Tuning an antibody against a bacterial recombinase family protein

The target is a bacterial recombinase family protein, possibly a single domain of it: MLVGYARVSTSEQCLDMQKDALLKAGCEKVFTDIISGSKAEREGLGEAMQFIRQGDTLVVWKLDRLGRSLKHLIEIVTLLQKSNIELRSLQENIDTTSSSGKLAFHLFSALAEFERELIRERTK

The starting antibody Fv, numbered sequentially along each chain: VH: EVQLVQSGAEVKKPGDSLKISCKGSGYSLKFVRFGWVRQKPGKGLEWMGIILPEYSSTRYSPSSLGQVSISVDKSISTAYLQWSSLKASDTAMYYCARNDLGGEYKGNYWLIDYWGQGTLVTVSS VL: QSVLTQPPSVSAAPGQKVTISCSGSNSNIGSDGVSWYQQLPETAPKLLIYEDSERPSGIPDRFSGSKSGTSATLGITGLQTGDEADYYCGTRDSKRGTAVFGTGTKVTVL

A model of the two together, with the target as the first chain:
Amino acid sequence: MLVGYARVSTSEQCLDMQKDALLKAGCEKVFTDIISGSKAEREGLGEAMQFIRQGDTLVVWKLDRLGRSLKHLIEIVTLLQKSNIELRSLQENIDTTSSSGKLAFHLFSALAEFERELIRERTK
Amino acid sequence: EVQLVQSGAEVKKPGDSLKISCKGSGYSLKFVRFGWVRQKPGKGLEWMGIILPEYSSTRYSPSSLGQVSISVDKSISTAYLQWSSLKASDTAMYYCARNDLGGEYKGNYWLIDYWGQGTLVTVSS
Amino acid sequence: QSVLTQPPSVSAAPGQKVTISCSGSNSNIGSDGVSWYQQLPETAPKLLIYEDSERPSGIPDRFSGSKSGTSATLGITGLQTGDEADYYCGTRDSKRGTAVFGTGTKVTVL
Repeated sequence: MLVGYARVSTSEQCLDMQKDALLKAGCEKVFTDIISGSKAEREGLGEAMQFIRQGDTLVVWKLDRLGRSLKHLIEIVTLLQKSNIELRSLQENIDTTSSSGKLAFHLFSALAEFERELIRERTK
Repeated sequence: EVQLVQSGAEVKKPGDSLKISCKGSGYSLKFVRFGWVRQKPGKGLEWMGIILPEYSSTRYSPSSLGQVSISVDKSISTAYLQWSSLKASDTAMYYCARNDLGGEYKGNYWLIDYWGQGTLVTVSS
Repeated sequence: QSVLTQPPSVSAAPGQKVTISCSGSNSNIGSDGVSWYQQLPETAPKLLIYEDSERPSGIPDRFSGSKSGTSATLGITGLQTGDEADYYCGTRDSKRGTAVFGTGTKVTVL
């Protein structure tokens, strides 16, 4: 099953465009967040993660809709992989079911390892 | 070591409010869910609901929706189950349950890997 | 109506084997991993089997699990008096969007 996730701020009125793109890509269910101010909760992402199951694909418009930071994005991607859930991003044209998409995941994992090693060096 | 320590037994009357707690320790809260499981006297296990604190996402069973509230205080790693008005039919043992989405088990989305000791709630006139 | 159905009880003599069925549907057992929980008398449940057939550390290999289609099975070989407990299957149900438990099976050692 393709499960979509869309996110906008209150200053961005493009949620319908993201939802349309996700539906056109074949998503059967789309979860949404509208994030405002400095305290943004991602209930829609939480609901998507509690809905989605092994063998499904999470589809986003763009990777920056999924993660707040590189670290947060890596944490989510790692969680999806452990649960046998694929990731697809429409704008970056990334699909973890493909060889190029798997490469993107390995780069995220390598960046995560590199960042941990830099922190370790600074604390010594 | 993972531990889930629940609040003590409660004896209440119909109409009373109640909030019971479950304090977790020995693990990171990121991508860990807290759930509640009810067991009425002489009956089986009944799943009530679960919360994913990272995203403030809560799910309830149909029988629990609108009847109880599940919440978490992340600062003290404590989950809560709350009634605004208890009924005699709420008499049961209540177990806290942990699910670790970031755990090392495949398909860990619905695994309860650790259970609290239980909180007995007795509601009688 | 119970989503996951188990026999109410099973029994056997010490050293024998018992099996416990858990009958579900494509919306649960047919699509998601099945876990099993043991509840000894007057105690909280504990995890016995996960992902249909995997044992957590500390669970002896005389406990086994399997799945076929929409039905799961817990097997206990070399039955001991300490195995007298209630046993529950559990999994996700996609129609409910939540976890569900089986009706429970009491194991009696004769």

All structures and effects here are computed, and none comes from an experiment.

Step 1. Imagine adding heavy-chain S57E and G103F and light-chain S31L to the starting design. How would affinity compare? Result: predicted to be far lower, so the start remains the running best. Heavy-chain S57 sits against target G46 and hydrogen-bonds to target Q50, while the other two positions make little or no contact. The variant cannot be placed reliably on the target. Glutamate may fit poorly in that snug spot, but no mutation is tested alone.

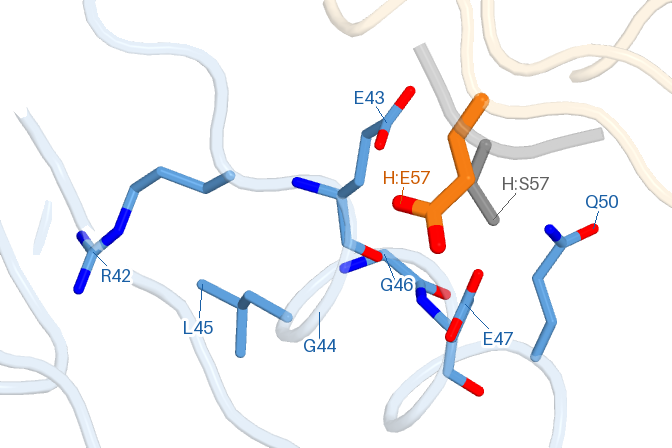
Heavy-chain S57E overlaid on the earlier pose near target G46, E47 and Q50, with the old side chain gray, the new one orange and target residues blue. The close-ups each come from a single predicted structure, whose polar contacts are dashed; only those that persist from model to model count as bonds in the text.

Step 2. Are heavy-chain R33L and S57I with light-chain S27Y and R92Y expected to enhance or reduce affinity? Result: expected to reduce it sharply, with no dependable binding mode. Heavy-chain R33 and S57 both hydrogen-bond to target Q50, and light-chain R92 to the backbone of target F51. Leucine and isoleucine side chains cannot form such bonds, which plausibly contributes.

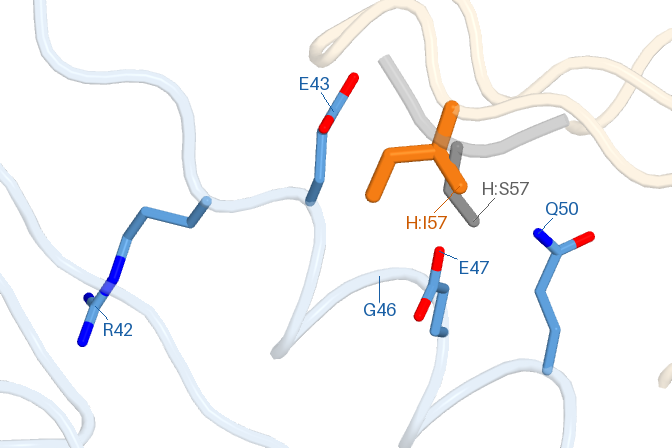
Heavy-chain S57I overlaid on the earlier pose near target G46, E47 and Q50.

Step 3. Would heavy-chain F31D be preferred over the running best? Result: no, the running best is predicted to bind far better. The phenylalanine rests against target M49, E75 and L79, and without it the model finds no convincing complex. Aspartate probably leaves that largely greasy patch uncovered while bringing negative charge near target E75.

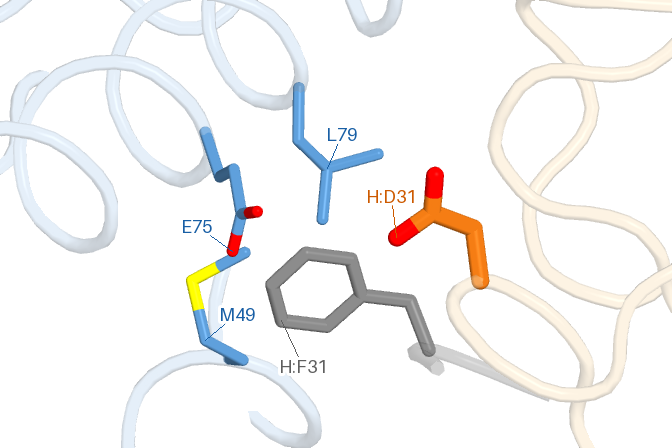
Heavy-chain F31D with target M49, E75 and L79.

Step 4. Is a variant with heavy-chain S57G and light-chain S31N worse at binding? Result: yes, predicted to be much worse, and its placement is uncertain. Glycine removes the hydroxyl that hydrogen-bonds to target Q50 and makes the loop more flexible. Light-chain S31 only grazes target R53, so the heavy-chain mutation is the likelier cause.

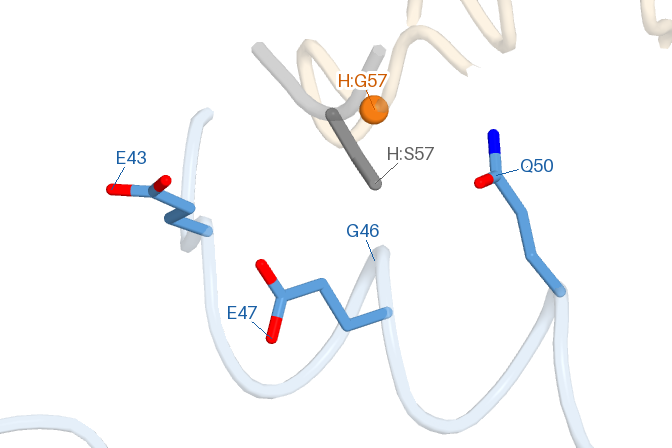
Heavy-chain S57G with target G46, E47 and Q50.

Step 5. How does binding shift, if at all, with heavy-chain S57V and light-chain S27H? Result: predicted binding shifts downward, again without a trustworthy pose. Light-chain S27 has no lasting contact to lose. Valine is fairly small but branched and nonpolar, which suggests heavy-chain position 57 needs serine's hydroxyl as well as its size.

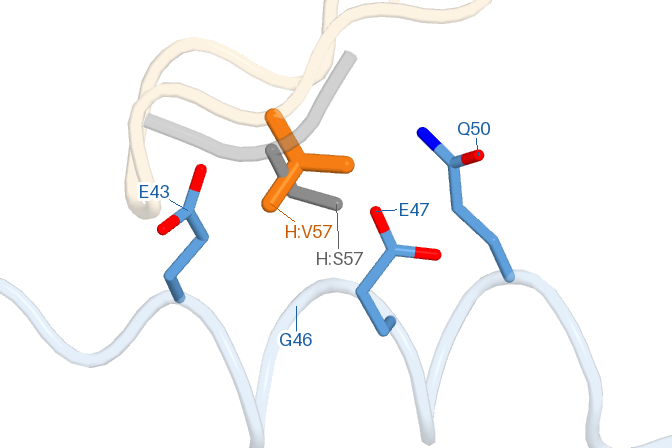
Heavy-chain S57V with target G46, E47 and Q50.

Step 6. Picture the running best with heavy-chain Y55F and L101F. How would affinity compare? Result: predicted to be higher, and both mutations carry forward. Heavy-chain F55 gives up tyrosine's hydrogen bond to target H72 and its contacts with R42 and G46, settling against target L45, M49 and I76. Heavy-chain F101 reaches target M49, I52 and I85, as well as the L79 that leucine touched. Both rings meet nonpolar side chains, so better hydrophobic burial is a reasonable explanation for the pair.

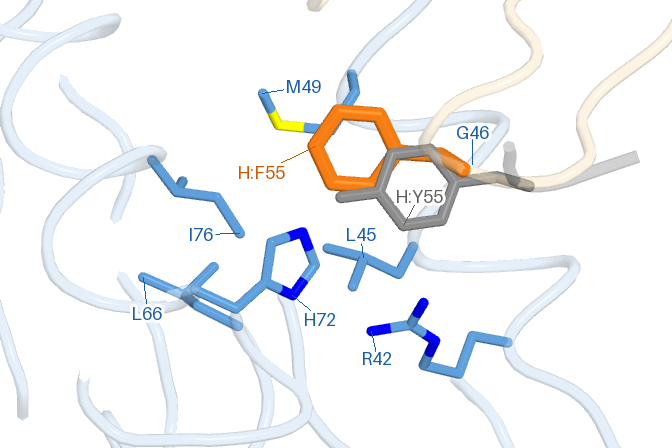
Heavy-chain Y55F with target L45, M49, H72 and I76.

Step 7. Should heavy-chain K30Y, R33H and S57N with light-chain E51W enhance or reduce affinity? Result: expected to reduce it greatly, leaving no well-defined complex. Two salt bridges become impossible: heavy-chain K30 to target E75, and light-chain E51 to target R53. Heavy-chain R33 and S57, both hydrogen-bonded to target Q50, also change, so the blame cannot be divided.

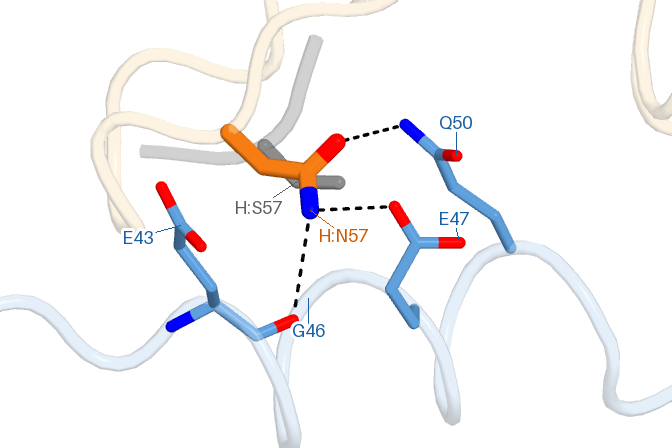
Heavy-chain S57N with target G46, E47 and Q50.

Step 8. Would heavy-chain F31D and E54F with light-chain G97V be preferred for engaging the target? Result: yes, predicted to bind better, and this becomes the running best. Heavy-chain E54 sat near the like charge of target E75, whereas F54 lies against target E75, I76 and L79. Heavy-chain D31 forms a salt bridge with target K82, although K30 loses its bridge to E75. Light-chain V97 gains contact with target F51. Why is F31D tolerated now, unlike in step 3? Probably the new ring covers much of the patch that heavy-chain F31 leaves.

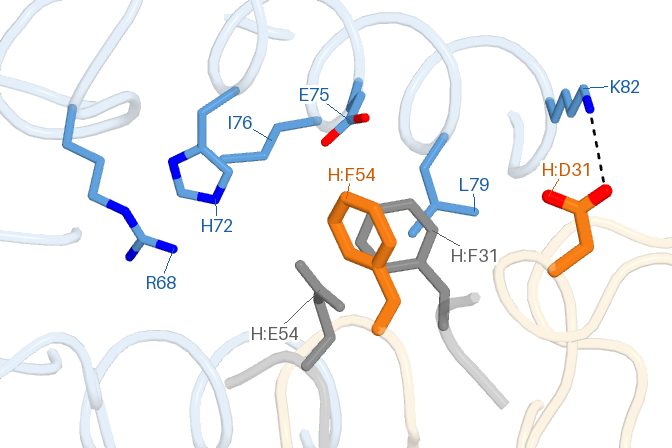
Heavy-chain E54F and F31D with target E75, I76, L79 and K82.

Step 9. Is a variant with heavy-chain F55D, G102P and Y109K and light-chain S31F a worse binder? Result: yes, predicted to be far worse, with no reliable pose. Heavy-chain F55 covers target L45, M49 and L79, an unwelcoming place for aspartate. Heavy-chain Y109 leans on target I52 and R53, and lysine there could repel the arginine. Proline may also distort the loop.

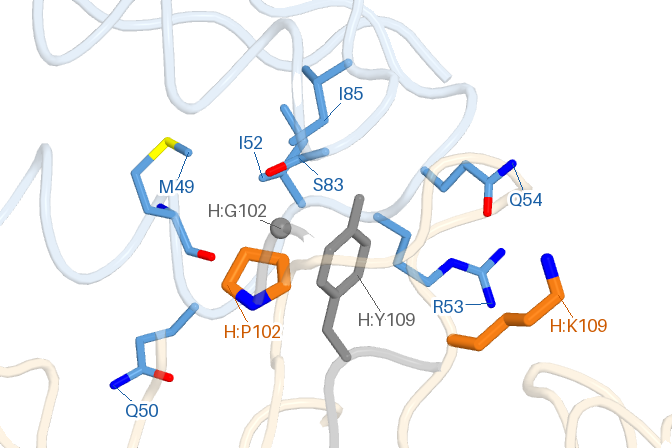
Heavy-chain Y109K and G102P overlaid on the earlier pose near target I52, R53, Q54 and S83.

Step 10. Which way does binding move with heavy-chain F55Q and G107S? Result: steeply downward in the prediction, and the complex is no longer well defined. Heavy-chain G107 only brushes target R53 and Q54, so suspicion falls on losing the ring against target L45, M49 and L79. Even an uncharged polar side chain seems a poor substitute.

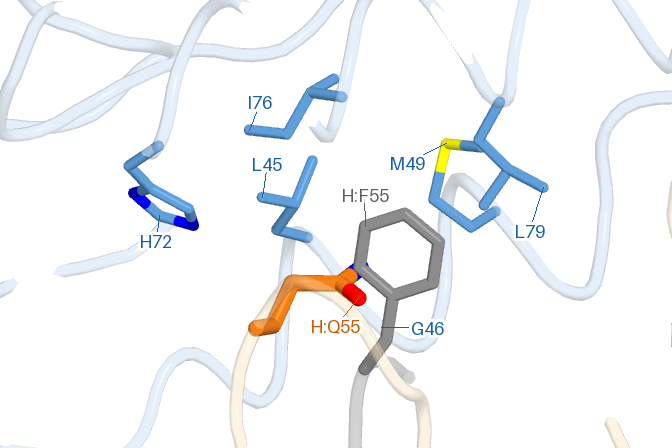
Heavy-chain F55Q with target L45, M49 and L79.

Step 11. Suppose the running best gains heavy-chain L52I, F55H and S56D. How would affinity compare? Result: predicted to be much lower, with no credible placement. Histidine keeps a ring at heavy-chain position 55, but a smaller, more polar one. Isoleucine also reshapes the side chain that meets target M49 and Q50, so either could be responsible.

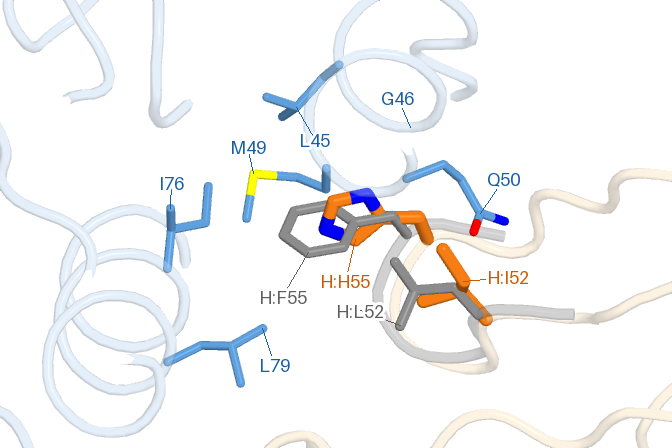
Heavy-chain F55H and L52I overlaid on the earlier pose near target L45, M49, Q50 and L79.

Step 12. Is heavy-chain F54D expected to enhance or reduce affinity? Result: expected to reduce it. Aspartate keeps contact with target L79 but loses E75 and I76. This lone mutation shows that the phenylalanine contributes in the model, presumably by covering surface that a short, charged side chain cannot.

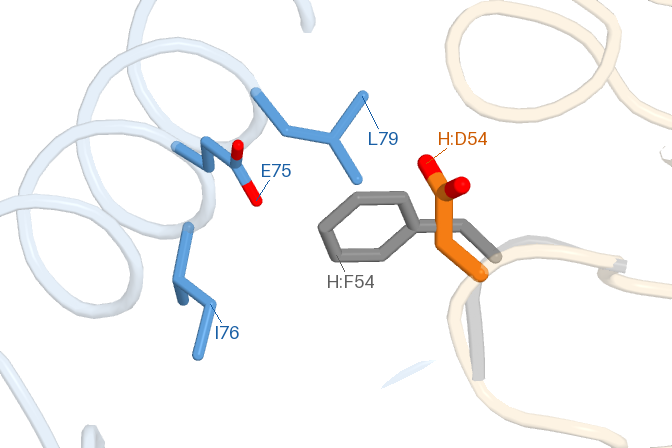
Heavy-chain F54D with target E75, I76 and L79.

Step 13. Would light-chain A99L be preferred over the running best? Result: yes, it is predicted to bind better and is kept. Neither alanine nor leucine makes steady contact with the target. Elsewhere, heavy-chain K30 regains its salt bridge to target E75, and heavy-chain N108 hydrogen-bonds to the backbone of target M49 and I52. The effect looks indirect, and the contacts do not reveal how it arises.

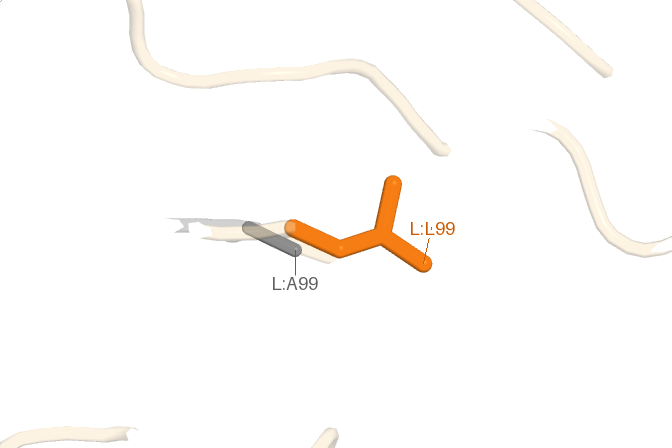
Light-chain A99L, with no target residue close enough to draw.

Step 14. Is a variant with heavy-chain F34L, I50L, G102A and Y105K worse at binding? Result: no, it is predicted to be better, and all four carry forward. Heavy-chain A102 nestles against target K82 and S83, which glycine only skimmed, while the other three have little or no contact. Heavy-chain Y109 picks up target R53, but the bonds gained in step 13 disappear. The added methyl group may help, though it is not tested separately.

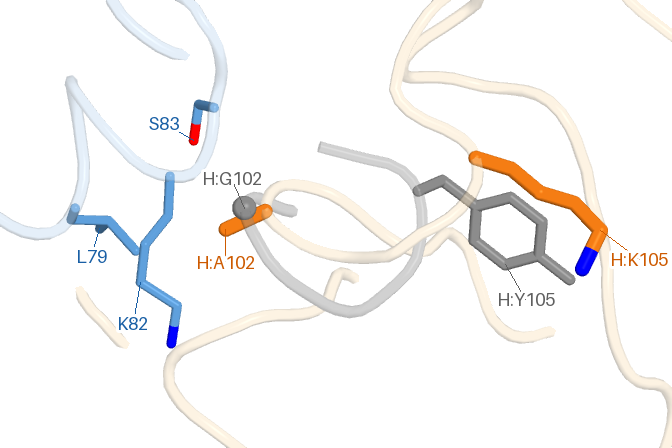
Heavy-chain G102A and Y105K with target L79, K82 and S83.

Step 15. How does binding respond to heavy-chain L52Y and F55Q with light-chain D32W? Result: predicted binding drops heavily, and the pose is unresolved. Glutamine again replaces the ring on the hydrophobic patch, tyrosine may crowd target M49 and Q50, and tryptophan cannot keep light-chain D32's salt bridge to target R53.

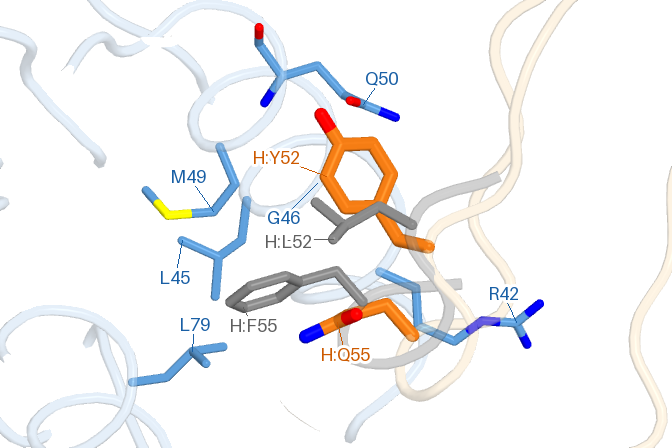
Heavy-chain F55Q and L52Y overlaid on the earlier pose near target L45, M49, Q50 and L79.

Step 16. Imagine heavy-chain F54M, R59F and Y109K with light-chain S94M. How would affinity compare? Result: predicted to be far lower. Heavy-chain M54 keeps phenylalanine's partners, and light-chain M94 reaches target F51. However, heavy-chain F59 forfeits the salt bridge to target E47, and heavy-chain K109 loses tyrosine's hold on target R53, Q54 and S83, including hydrogen bonds to the backbone of the last two. Heavy-chain S57 also loses some of its grip. These losses probably outweigh the gains.

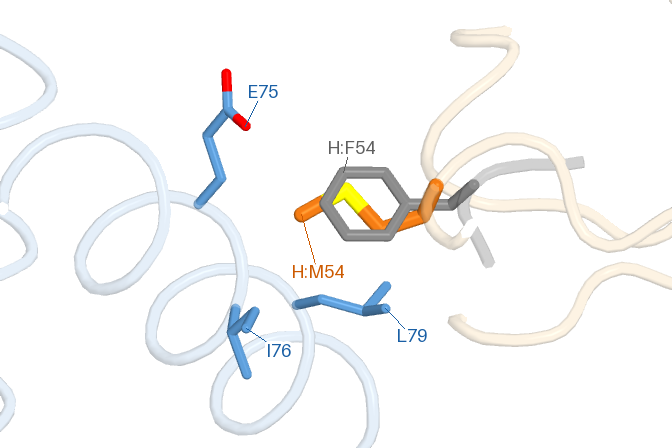
Heavy-chain F54M with target E75, I76 and L79.

Step 17. Are heavy-chain S57Q and G107Y expected to enhance or reduce affinity? Result: expected to reduce it. Glutamine gains a hydrogen bond to target E47 and keeps the backbone bond to Q50, but loses serine's other bonds, to target Q50 and the G46 backbone. That looks like a poor trade. Heavy-chain Y107, like the glycine, hardly reaches target Q54.

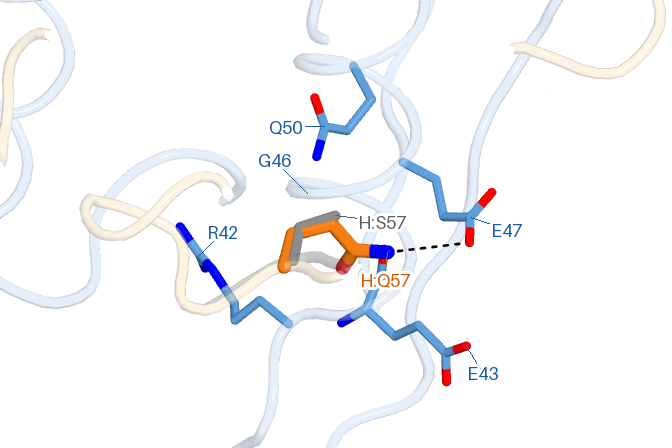
Heavy-chain S57Q with target G46, E47 and Q50.

The best design overall comes from step 14 and includes the mutations of steps 6, 8 and 13. It has a confidently modelled interface and is predicted to bind far better than the start.

Its sequence is: VH: EVQLVQSGAEVKKPGDSLKISCKGSGYSLKDVRLGWVRQKPGKGLEWMGLILPFFSSTRYSPSSLGQVSISVDKSISTAYLQWSSLKASDTAMYYCARNDFAGEKKGNYWLIDYWGQGTLVTVSS VL: QSVLTQPPSVSAAPGQKVTISCSGSNSNIGSDGVSWYQQLPETAPKLLIYEDSERPSGIPDRFSGSKSGTSATLGITGLQTGDEADYYCGTRDSKRVTLVFGTGTKVTVL

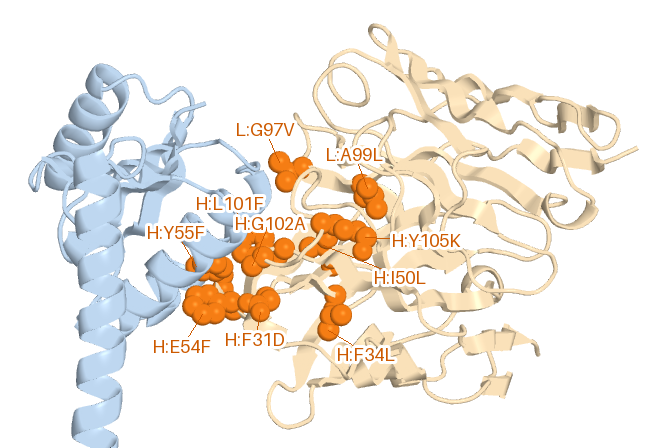
The final complex, with the target pale blue, the binder pale orange and side chains that differ from the start as orange spheres.

So what does this target want? The predictions favor nonpolar rings over its helical patch of L45, M49, I76 and L79, supplied by phenylalanines at heavy-chain 54, 55 and 101. They favor hydrogen bonds around target Q50, from heavy-chain R33, W110 and a small serine at 57. Every variant replacing that serine fares worse, though each carries other mutations too.

Around this core, the favored design pairs opposite charges: heavy-chain D31 with target K82, heavy-chain R59 with target E47, and light-chain D32 with target R53. Heavy-chain Y109 and A102 cover the edge near target S83, while light-chain R92 and V97 meet target Q50 and F51.

The predictions argue against polar or charged replacements for heavy-chain F55, aspartate at heavy-chain 54 and lysine at heavy-chain 109. They also warn against removing heavy-chain F31 unless another ring covers its patch.